# Reading an antibody interface on Ribonuclease VapC

The target is Ribonuclease VapC, with this sequence: MIVIDSSAVVAILEREDDSALYARVIQDADDLTMSAVNAHECAVVLRRRRGPEGERILWLFLTDNGVQILPFDEEQARRASEAFGKYGKGIDAKARLNLADCAAYALAKSLSAPLLFKGDDFIHTDIEVAAR

The first parent sequence is an antibody, heavy and light variable domains, each numbered sequentially from its own first residue: VH: DVQLQESGPSLVKPSQTLSLTCSVTGDSSRANTFSWIRKFPGNRLEYMGYVLYMIQLIYNPSLKSRISITRDTSKNQYYLDLNSVTTEDTATYYCANNSSGYWGQGTLVTVSA VL: DIVLTQSPATLSVTPGNSVSLSCRASQSVGFGLHWYQQKSHESPRLLIKFVDMLLSGIPSRFSGSGSGTDFTLSINSVETEDFGMYFCQQFWSENITFGGGTKLEIK

Backbone model:
Amino acid sequence: MIVIDSSAVVAILEREDDSALYARVIQDADDLTMSAVNAHECAVVLRRRRGPEGERILWLFLTDNGVQILPFDEEQARRASEAFGKYGKGIDAKARLNLADCAAYALAKSLSAPLLFKGDDFIHTDIEVAAR
Amino acid sequence: DVQLQESGPSLVKPSQTLSLTCSVTGDSSRANTFSWIRKFPGNRLEYMGYVLYMIQLIYNPSLKSRISITRDTSKNQYYLDLNSVTTEDTATYYCANNSSGYWGQGTLVTVSA
Amino acid sequence: DIVLTQSPATLSVTPGNSVSLSCRASQSVGFGLHWYQQKSHESPRLLIKFVDMLLSGIPSRFSGSGSGTDFTLSINSVETEDFGMYFCQQFWSENITFGGGTKLEIK
């Protein structure tokens, strides 16, 4: 089981230089999950960059790969709030997690699952990184 | 790796229901999106529909009134029922896993009186 | 329905040469286009998702390009195991459709 951060999906769909690495992890994983917060974040980002077409391709991509979108309920909100208190932007100078990053963190911790992400968002946290 | 095997009758009479089973074996990688596709004589492919775990099925509109796709996760099996068949339904029927991109070997079904 | 027109219907090539297969959509499908291969006496297999995302285990001599309505599958230095049928498929609309196919055969 792997939890996907929006940064990995955006990297794939925008054909960023390292997109093949994230695509391979997604293809090879047993189970794929994503917080509803991160799915919404992806949809907003892609709609802003590519219009309605970008948002449509996001939902097609998540469906085609069988990504299970999990609800962001009260338990997840409390876990994400605790993560922000430890690693949040303006709290921790190195990790600097934003609101959506904390949702991805909360889901990954609640599932005891590694997180797939791009960039420096999570390397200064205690999250297990998805193998690549 | 994932292996898919279609099974069911090779001959069906017009007006009957065609019922096929897809069995998934081997590596239990993701089976969240599962499809039925058929290939007509002359190499034309037709997407019949797919099953999402915990989500409603998506059917080809031309088949919607007579198709049903279901799954049994405990048996790792997926089912196709196509009602009221005609000779135009003669085709090779495939099951496929979208995530892995692998298809079963296919099963030829002939509809004739 | 979105019609996918593949050309040419048949393409003859000597092994070692490179080829390009065309798929044209009757209306924009964005990046919602996949490519399949079916060799003689085998089942179809998925080669490329979303125009250019090569599946694991597919040789790097395969590549895809295009967007909107015009798409290309390229095979660099064709090998003897590459002969067979190639299909494009759009996953953009609710009514999923396939192209008519291109047969790649030995010259």
């Amino acid at each position: 089981m792997i939890v996907i951060d929006s940064s990995a999906v955006v990297a794939i769909l925008e054909r960023e230089d390292d997109s093949a690495l994230y695509a391979r992890v997604i293809q090879d994983a047993d189970d794929l999950t994503m917080s509803a917060v991160n799915a919404h974040e992806c949809a907003v980002v892609l709609r802003r960059r590519r219009g309605p077409e970008g948002e449509r391709i996001l939902w097609l991509f998540l469906t085609d790969n069988g990504v299970q979108i999990l609800p962001f309920d009260e338990e997840q909100a409390r876990r994400a709030s605790e993560a922000f208190g430890k690693y949040g932007k303006g709290i921790d100078a190195k990790a600097r997690l934003n609101l959506a990053d904390c949702a991805a963190y909360a889901l990954a911790k609640s599932l005891s699952a590694p997180l797939l992400f791009k960039g420096d968002d999570f390397i200064h946290t205690d999250i297990e990184v998805a193998a690549r | 790796d994932v292996q898919l095997q279609e099974s069911g009758p090779s001959l069906v009479k017009p007006s009957q229901t065609l019922s096929l089973t897809c069995s998934v074996t081997g590596d239990s990688s993701r089976a969240n999106t599962f499809s039925w596709i058929r290939k007509f004589p002359g190499n034309r492919l037709e997407y019949m529909g797919y099953v999402l775990y915990m989500i409603q099925l998506i059917y080809n509109p031309s088949l919607k009134s007579r198709i049903s796709i279901t799954r049994d996760t405990s048996k790792n099996q997926y089912y196709l029922d196509l009602n009221s068949v005609t000779t135009e339904d003669t085709a090779t029927y495939y099951c496929a896993n979208n995530s892995s991109g692998y298809w079963g070997q296919g099963t030829l079904v002939t509809v004739s009186a | 329905d979105i019609v996918l027109t593949q050309s040419p219907a048949t393409l003859s090539v000597t092994p070692g040469n490179s080829v390009s297969l065309s798929c044209r959509a009757s209306q924009s499908v964005g990046f919602g286009l996949h490519w399949y291969q079916q060799k003689s006496h085998e089942s179809p297999r998925l080669l490329i998702k979303f125009v250019d995302m090569l599946l694991s285990g597919i040789p790097s001599r395969f590549s895809g390009s295009g967007s909107g309505t015009d798409f290309t599958l390229s095979i660099n230095s064709v090998e003897t195991e590459d002969f067979g049928m190639y299909f494009c498929q759009q996953f953009w609309s609710e009514n999923i459709t396939f192209g008519g196919g291109t047969k790649l055969e030995i010259k």

Every structure and every effect on binding described here comes from a prediction model's scoring of the interface, not from a measurement.

## CDR-H1, CDR-H3 and the tip of CDR-L1

Q: Heavy Ser29 makes slight contact with target Asp30, and heavy Ser99 lies lightly against target Asp64, Asn65 and Gly66. If heavy S29V and S99I were made together, would binding to the target suffer?

A: Yes, binding is predicted to suffer plainly, so the parent sequence stays as it is. Val29 now rests against Asp30 and Asp31, and Ile99 against Asn65. Elsewhere, light Lys49 loses its hydrogen bond to Asn65. A likely reason is that greasy side chains suit this charged, polar stretch poorly.

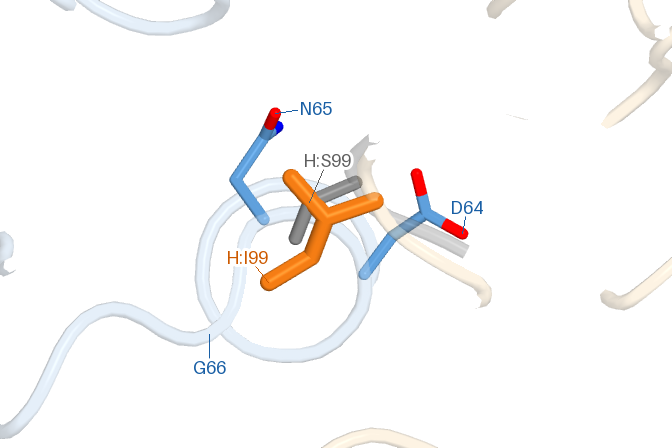
Heavy S99I near target Asp64, Asn65 and Gly66, with the old side chain in gray, the new one in orange and the target's residues in blue. Dashes in these pictures mark polar contacts in a single prediction; the description keeps to bonds found in a majority of the models.

Q: The side chain of heavy Thr33 hydrogen-bonds to the backbone of target Thr63, while light Gly30 only grazes target Glu53. Rate the pair heavy T33N and light G30F as positive, negative, or null for affinity.

A: Positive, most likely: the mutant is predicted to bind plainly better, and both changes join the parent sequence. Asn33 reaches the backbone of Asp64 as well as Thr63, and Phe30 lies against Arg50, Glu53 and Ile57. Both changes add contact, which probably helps, but the pair can't show which matters more.

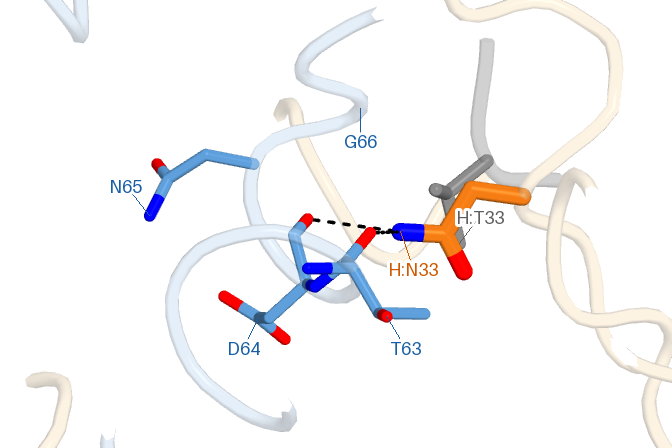
Heavy T33N near target Thr63, Asp64, Asn65 and Gly66.

## CDR-L2 and the heavy chain's Arg30

Q: Heavy Leu52 leans on target Thr63. Light Phe50 packs among target Ile57, Leu60, Phe61 and Asp64, and its backbone hydrogen-bonds to Arg15. For the heavy L52T, light F50Y variant, indicate the direction of any change in binding to the target.

A: Sharply downward: binding is predicted to deteriorate a great deal, and neither change is kept. Thr52 still meets Thr63. Tyr50 gains hydrogen bonds to Asp64 and Asn65 but keeps only Phe61 from its old packing. The lost contact with Ile57 and Leu60 probably costs more than the new polar contacts return.

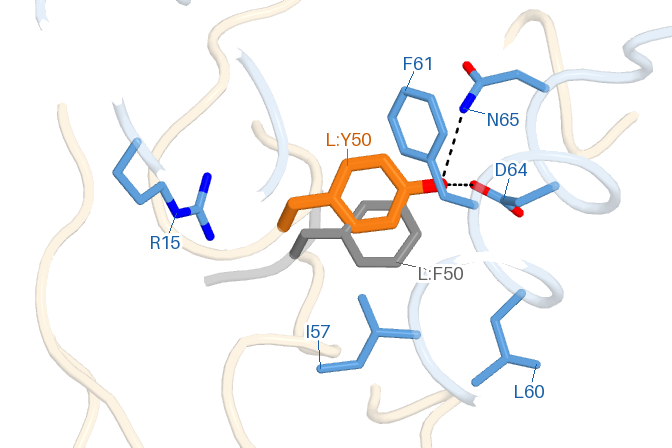
Light F50Y near target Arg15, Ile57, Leu60, Phe61, Asp64 and Asn65.

Q: The side chain of heavy Arg30 hydrogen-bonds to the backbone of target Ile26 and Asn65 and lies against Leu32. Heavy Ser99 now bonds to Asp64 through its backbone and to the backbone of Asp64 and Gly66 through its side chain, and also touches Asn65. If heavy R30I and S99Y were made, would binding to the target suffer?

A: Yes, and badly, by prediction; the parent sequence is retained. The model can't settle on a reliable arrangement for this mutant, so there are no new contacts to read. Isoleucine can't replace arginine's hydrogen bonds, which may be part of the problem.

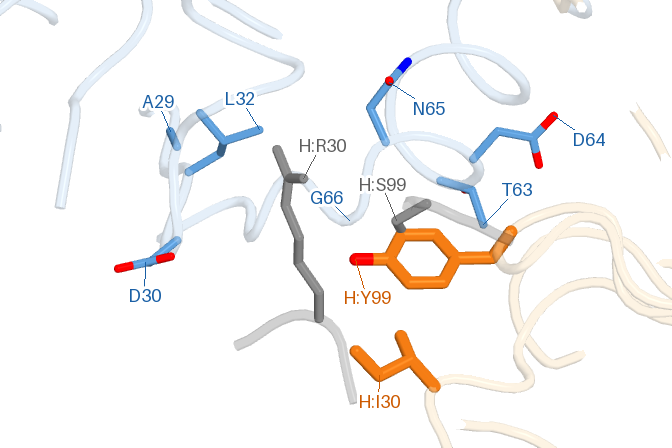
Heavy S99Y and R30I near target Ala29, Asp30, Leu32, Thr63, Asp64, Asn65 and Gly66.

Q: Light Phe50 is still the aromatic residue beside target Ile57, Leu60, Phe61 and Asp64, and light Asp52 forms a salt bridge with target Arg15. Rate light F50N plus D52S as positive, negative, or null for affinity.

A: Strongly negative, most likely, so both are dropped. Again the predicted placement is too uncertain to list contacts. The mutant gives up a large aromatic ring and a negative charge facing an arginine, and either loss could plausibly hurt.

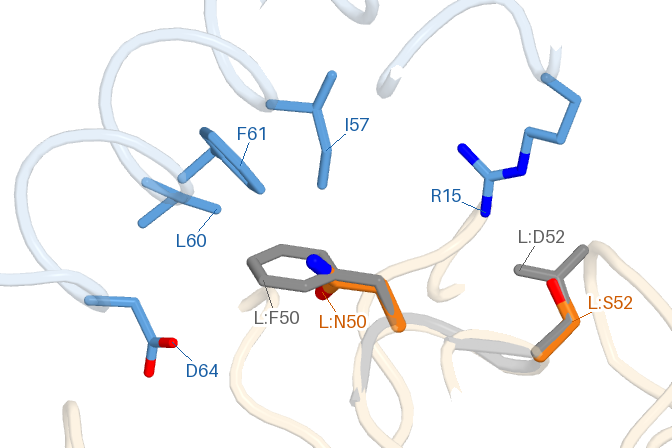
Light F50N and D52S, laid onto the earlier design's pose, near target Arg15, Ile57, Leu60, Phe61 and Asp64.

## CDR-H3 and the rim of CDR-L2

Q: Heavy Ser99 has its hydrogen bonds to target Asp64 and Gly66, and light Met53 rests on target Ile12 and Phe61. For the heavy S99K, light M53V variant, indicate the direction of any change in binding to the target.

A: Downward, with a large predicted loss, and the parent sequence stands. Lys99 turns to the backbone of Ile26 and Ala29 and touches Gln27, leaving its former partners. Val53 merely brushes Arg15. Valine is shorter than methionine, which may explain the lost contact with Ile12 and Phe61.

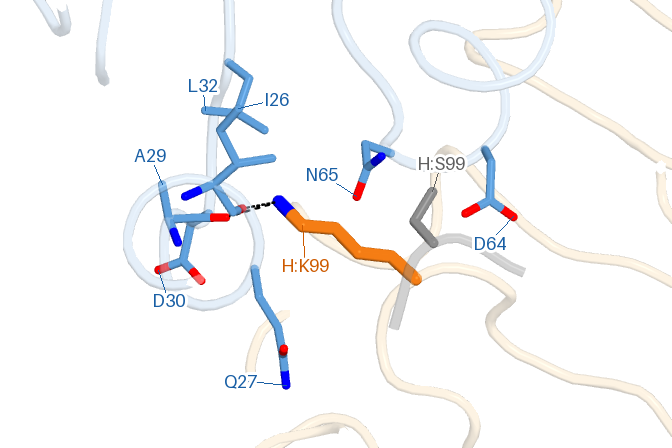
Heavy S99K near target Ile26, Gln27, Ala29, Asp30, Leu32, Asp64 and Asn65.

Q: Heavy Ile55 has no steady contact with the target. Light Ser56 hydrogen-bonds to target Arg24, Gln27 and Asp28, and its backbone also bonds to Gln27. If heavy I55T and light S56Y were made, would binding to the target suffer?

A: No, it is predicted to hold about steady; with no gain, the parent sequence is kept. Tyr56 keeps the bond to Arg24, packs against it, and retains the backbone bond to Gln27, but lets go of Asp28. Gains and losses seem roughly to cancel.

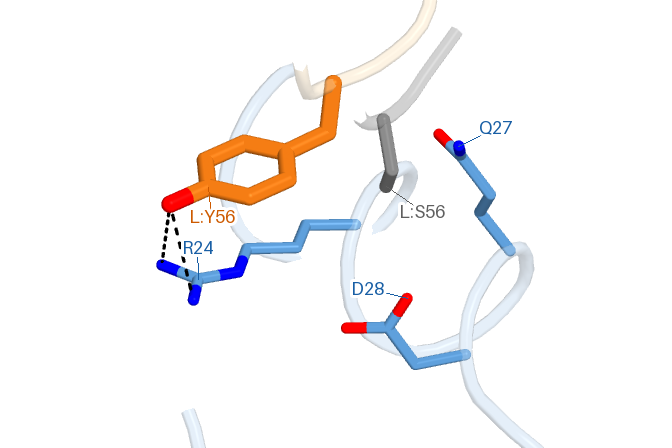
Light S56Y near target Arg24, Gln27 and Asp28.

Q: Heavy Ser99 still holds target Asp64 and Gly66, and light His34 makes slight contact with Asp64. Rate heavy S99T with light H34Q as positive, negative, or null for affinity.

A: Negative, most likely, by a plain margin, and neither change is carried forward. The whole predicted pose shifts. Thr99 touches only Asp64, and Gln34 has no steady target contact. Threonine keeps a hydroxyl group, so polarity alone doesn't seem to be enough at 99; its extra bulk may matter.

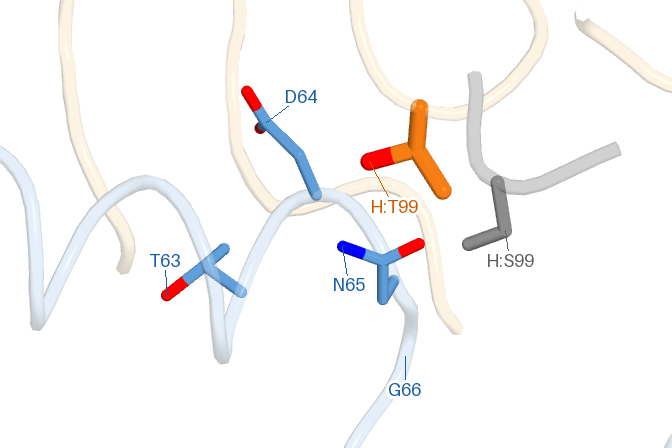
Heavy S99T near target Thr63, Asp64, Asn65 and Gly66.

Q: Heavy Ile55 remains clear of the target, and light Leu55 just meets target Gln27. For the heavy I55Q, light L55D variant, indicate the direction of any change in binding to the target.

A: Downward, and by a lot, according to the prediction; the parent sequence is unchanged. The model finds no dependable arrangement. The small contacts at stake don't explain so large a fall.

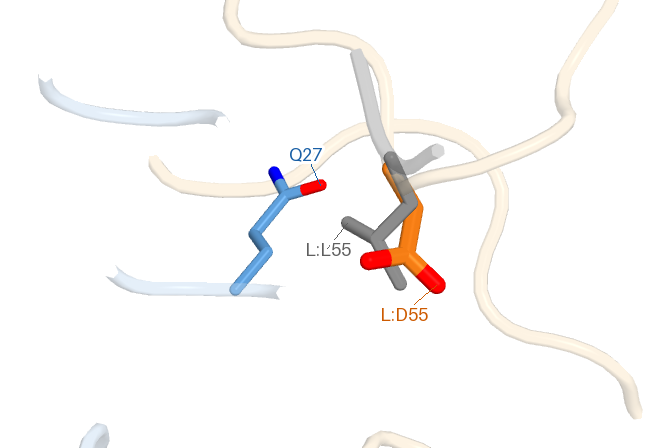
Light L55D, laid onto the earlier design's pose, near target Gln27.

## CDR-H2 beside Thr63 to Gln68

Q: Heavy Leu52 packs against target Thr63, and the backbone of light Leu54 hydrogen-bonds to target Gln27. If heavy L52Y and light L54S were made, would binding to the target suffer?

A: No, binding is predicted to improve plainly, and both changes enter the parent sequence. Tyr52 covers Thr63, Gly66 and Val67, and its side chain hydrogen-bonds to the backbone of Val67. Ser54 loses its bond and only skims Gln27. The larger, partly polar tyrosine is the likelier source of the gain, though the two changes aren't separated.

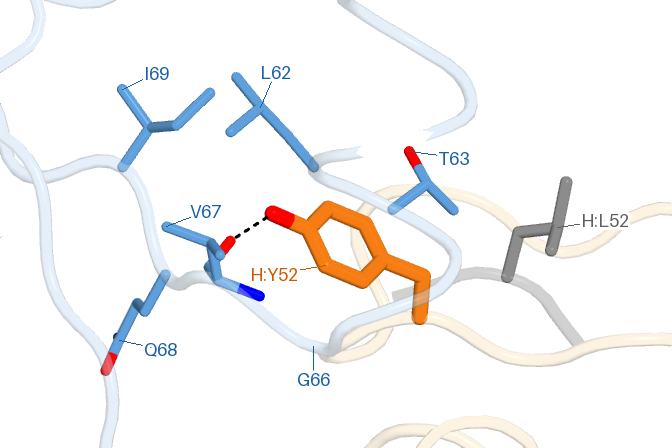
Heavy L52Y near target Leu62, Thr63, Gly66, Val67, Gln68 and Ile69.

Q: The side chain of heavy Tyr53 hydrogen-bonds to the backbone of target Gly66 and packs on Gly66 and Gln68. Light Ile96 has no steady target contact. Rate heavy Y53R and light I96F as positive, negative, or null for affinity.

A: Positive, most likely, by a plain margin, and both changes are adopted. Yet Arg53 keeps only the packing on Gln68, and Phe96 still doesn't steadily touch the target. The contacts don't account for this predicted gain.

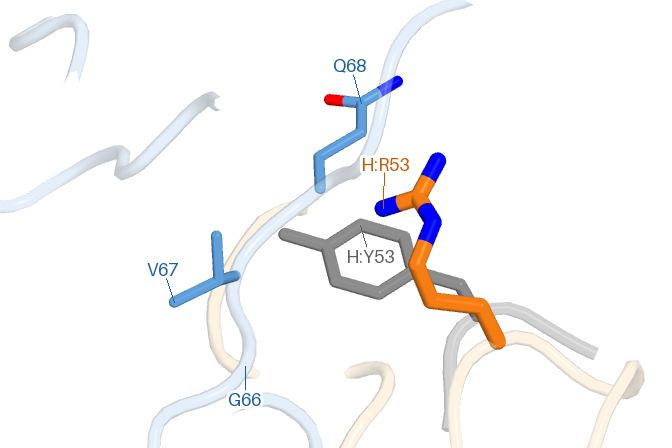
Heavy Y53R near target Gly66, Val67 and Gln68.

Q: Heavy Tyr52 packs on target Thr63 and Gly66 and bonds to the backbone of Val67, while light Ser93 skims target Arg56. For the heavy Y52T, light S93E variant, indicate the direction of any change in binding to the target.

A: No clear directional change is predicted, so the parent sequence stays. Thr52 just grazes Thr63, and Glu93 touches Arg56 no more than serine did. However, heavy Arg53 now forms a salt bridge with target Asp31, which may offset the lost tyrosine contacts.

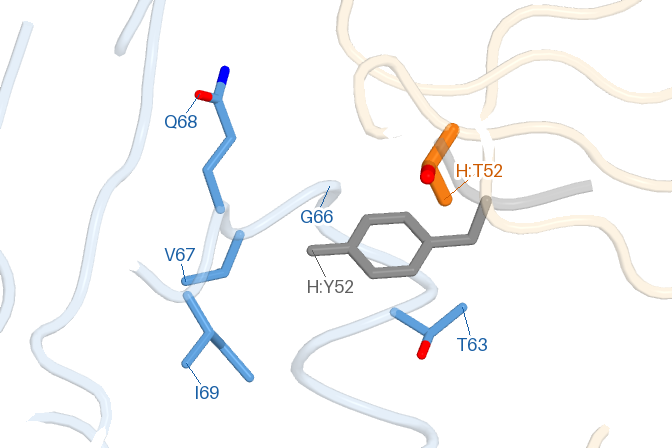
Heavy Y52T near target Thr63, Gly66, Val67, Gln68 and Ile69.

## The light-chain aromatics and Ser99

Q: Light Phe91 packs on target Leu60 and Asp64. Light Trp92 packs on target Glu53, Arg56 and Ile57, with a backbone hydrogen bond to Arg56. If light F91G and W92L were made, would binding to the target suffer?

A: Yes, severely, by prediction, and both changes are rejected. Gly91 retains no side-chain packing, only a backbone bond to Arg56. Leu92 keeps its backbone bond but no longer packs on Arg56. Losing two aromatic side chains at once is the probable cause.

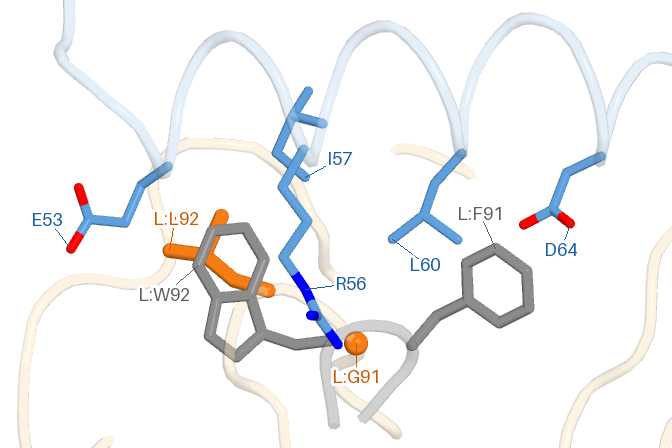
Light W92L and F91G near target Glu53, Arg56, Ile57, Leu60 and Asp64.

Q: Light Gly32 lightly meets target Ile57, and light Ser56 hydrogen-bonds to target Asp28. Rate light G32L plus S56H as positive, negative, or null for affinity.

A: Strongly negative, most likely; the parent sequence holds. Leu32 gains packing on Ile57, and His56 keeps the bond to Asp28. But light Phe50 loses Ile57, Phe30 loses Arg50, and Met53 loses Ile12. The bulkier leucine may be crowding its neighbors.

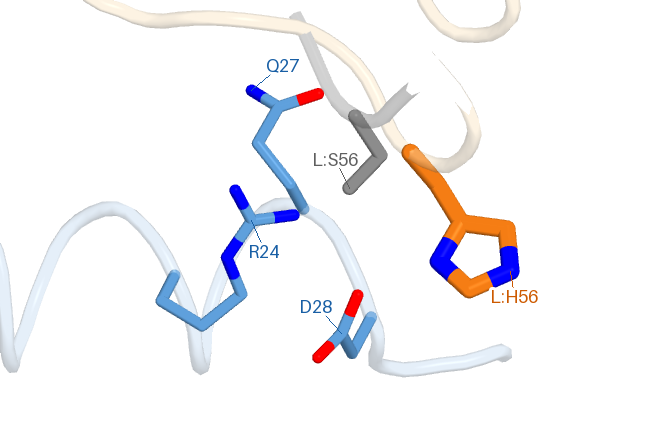
Light S56H near target Arg24, Gln27 and Asp28.

Q: The side chain of heavy Ser99 hydrogen-bonds to the backbone of target Asp64 and Asn65, and light Phe30 packs on target Arg50, Glu53 and Ile57. For the heavy S99L, light F30Y variant, indicate the direction of any change in binding to the target.

A: Downward, with a large predicted loss, so neither change is kept. Leu99 only packs on Asn65. Tyr30 hydrogen-bonds to Arg50 and packs on Gly54 and Ile57, but leaves Glu53. Leucine can't make serine's hydrogen bonds, a plausible part of the loss.

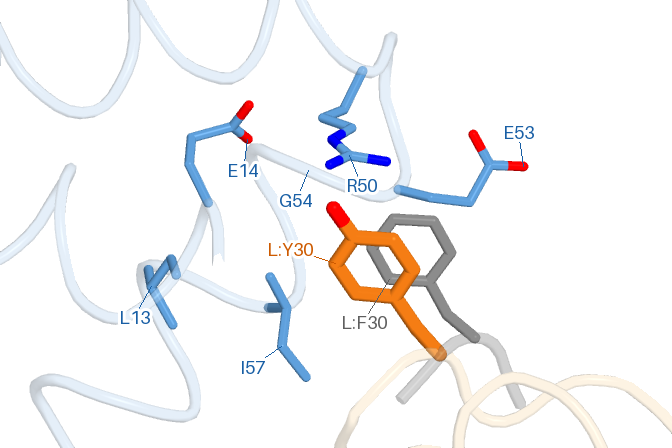
Light F30Y near target Leu13, Glu14, Arg50, Glu53, Gly54 and Ile57.

Q: Heavy Ser99 and light Phe30 have the same contacts as before. If heavy S99L were now combined with light F30N, would binding to the target suffer?

A: Yes, plainly, though the predicted loss is smaller than with Tyr30, and the parent sequence stays. Leu99 again packs on Asn65, while Asn30 trades its packing for a hydrogen bond to Glu53. With Leu99 in both mutants, asparagine is predicted to be better tolerated than tyrosine at light 30; the contacts don't show why.

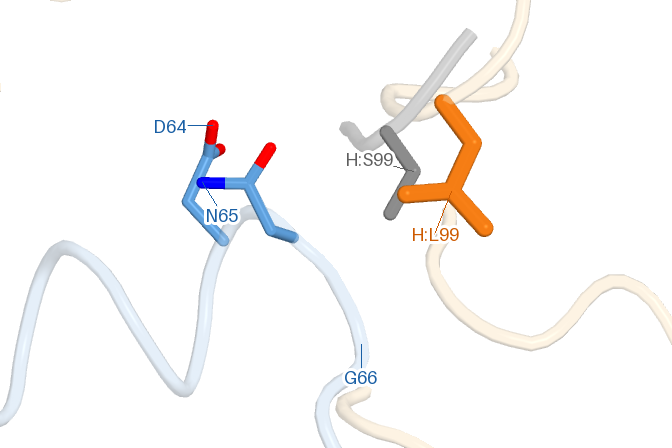
Heavy S99L near target Asp64, Asn65 and Gly66.

The overall best is therefore the parent sequence carrying heavy T33N, L52Y and Y53R with light G30F, L54S and I96F, predicted to bind far better than the starting antibody: VH: DVQLQESGPSLVKPSQTLSLTCSVTGDSSRANNFSWIRKFPGNRLEYMGYVYRMIQLIYNPSLKSRISITRDTSKNQYYLDLNSVTTEDTATYYCANNSSGYWGQGTLVTVSA VL: DIVLTQSPATLSVTPGNSVSLSCRASQSVFFGLHWYQQKSHESPRLLIKFVDMSLSGIPSRFSGSGSGTDFTLSINSVETEDFGMYFCQQFWSENFTFGGGTKLEIK

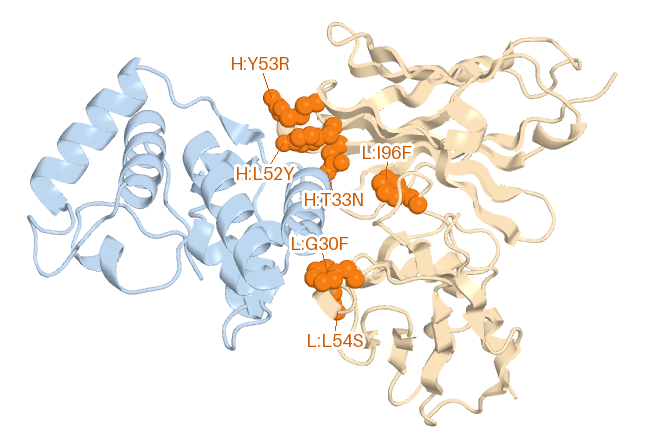
The whole final complex, with the target in pale blue, the binder in pale orange and the side chains that differ from the start as orange spheres.

## What this target wants from a binder

The predictions favor a light chain that presents large aromatic side chains to the target's Ile57, Leu60 and Phe61. Phe50 looks best left alone, since mutants with tyrosine or asparagine there do far worse, always alongside another change. Phe91 and Trp92 also look worth keeping, though they were changed only together. At light 30, phenylalanine is favored over glycine, tyrosine and asparagine, again only in paired changes.

Around these rings, charge and length seem useful: Asp52 faces target Arg15, and Met53 reaches Ile12 and Phe61. Light 56 appears to tolerate tyrosine, while the histidine result is clouded by G32L.

On the heavy chain, small, polar Ser99 is favored beside Asp64 and Asn65. Isoleucine, tyrosine, lysine, threonine and leucine all accompany losses, though never alone. Asn33 suits the exposed backbone of Thr63 and Asp64, and Arg30 suits a neighborhood containing Asp30 and Asp31. Tyr52 adds contact but may be replaceable when Arg53 can pair with Asp31.

What the predictions advise against is trimming the light-chain aromatics, enlarging Ser99, or placing greasy side chains against the acidic stretch.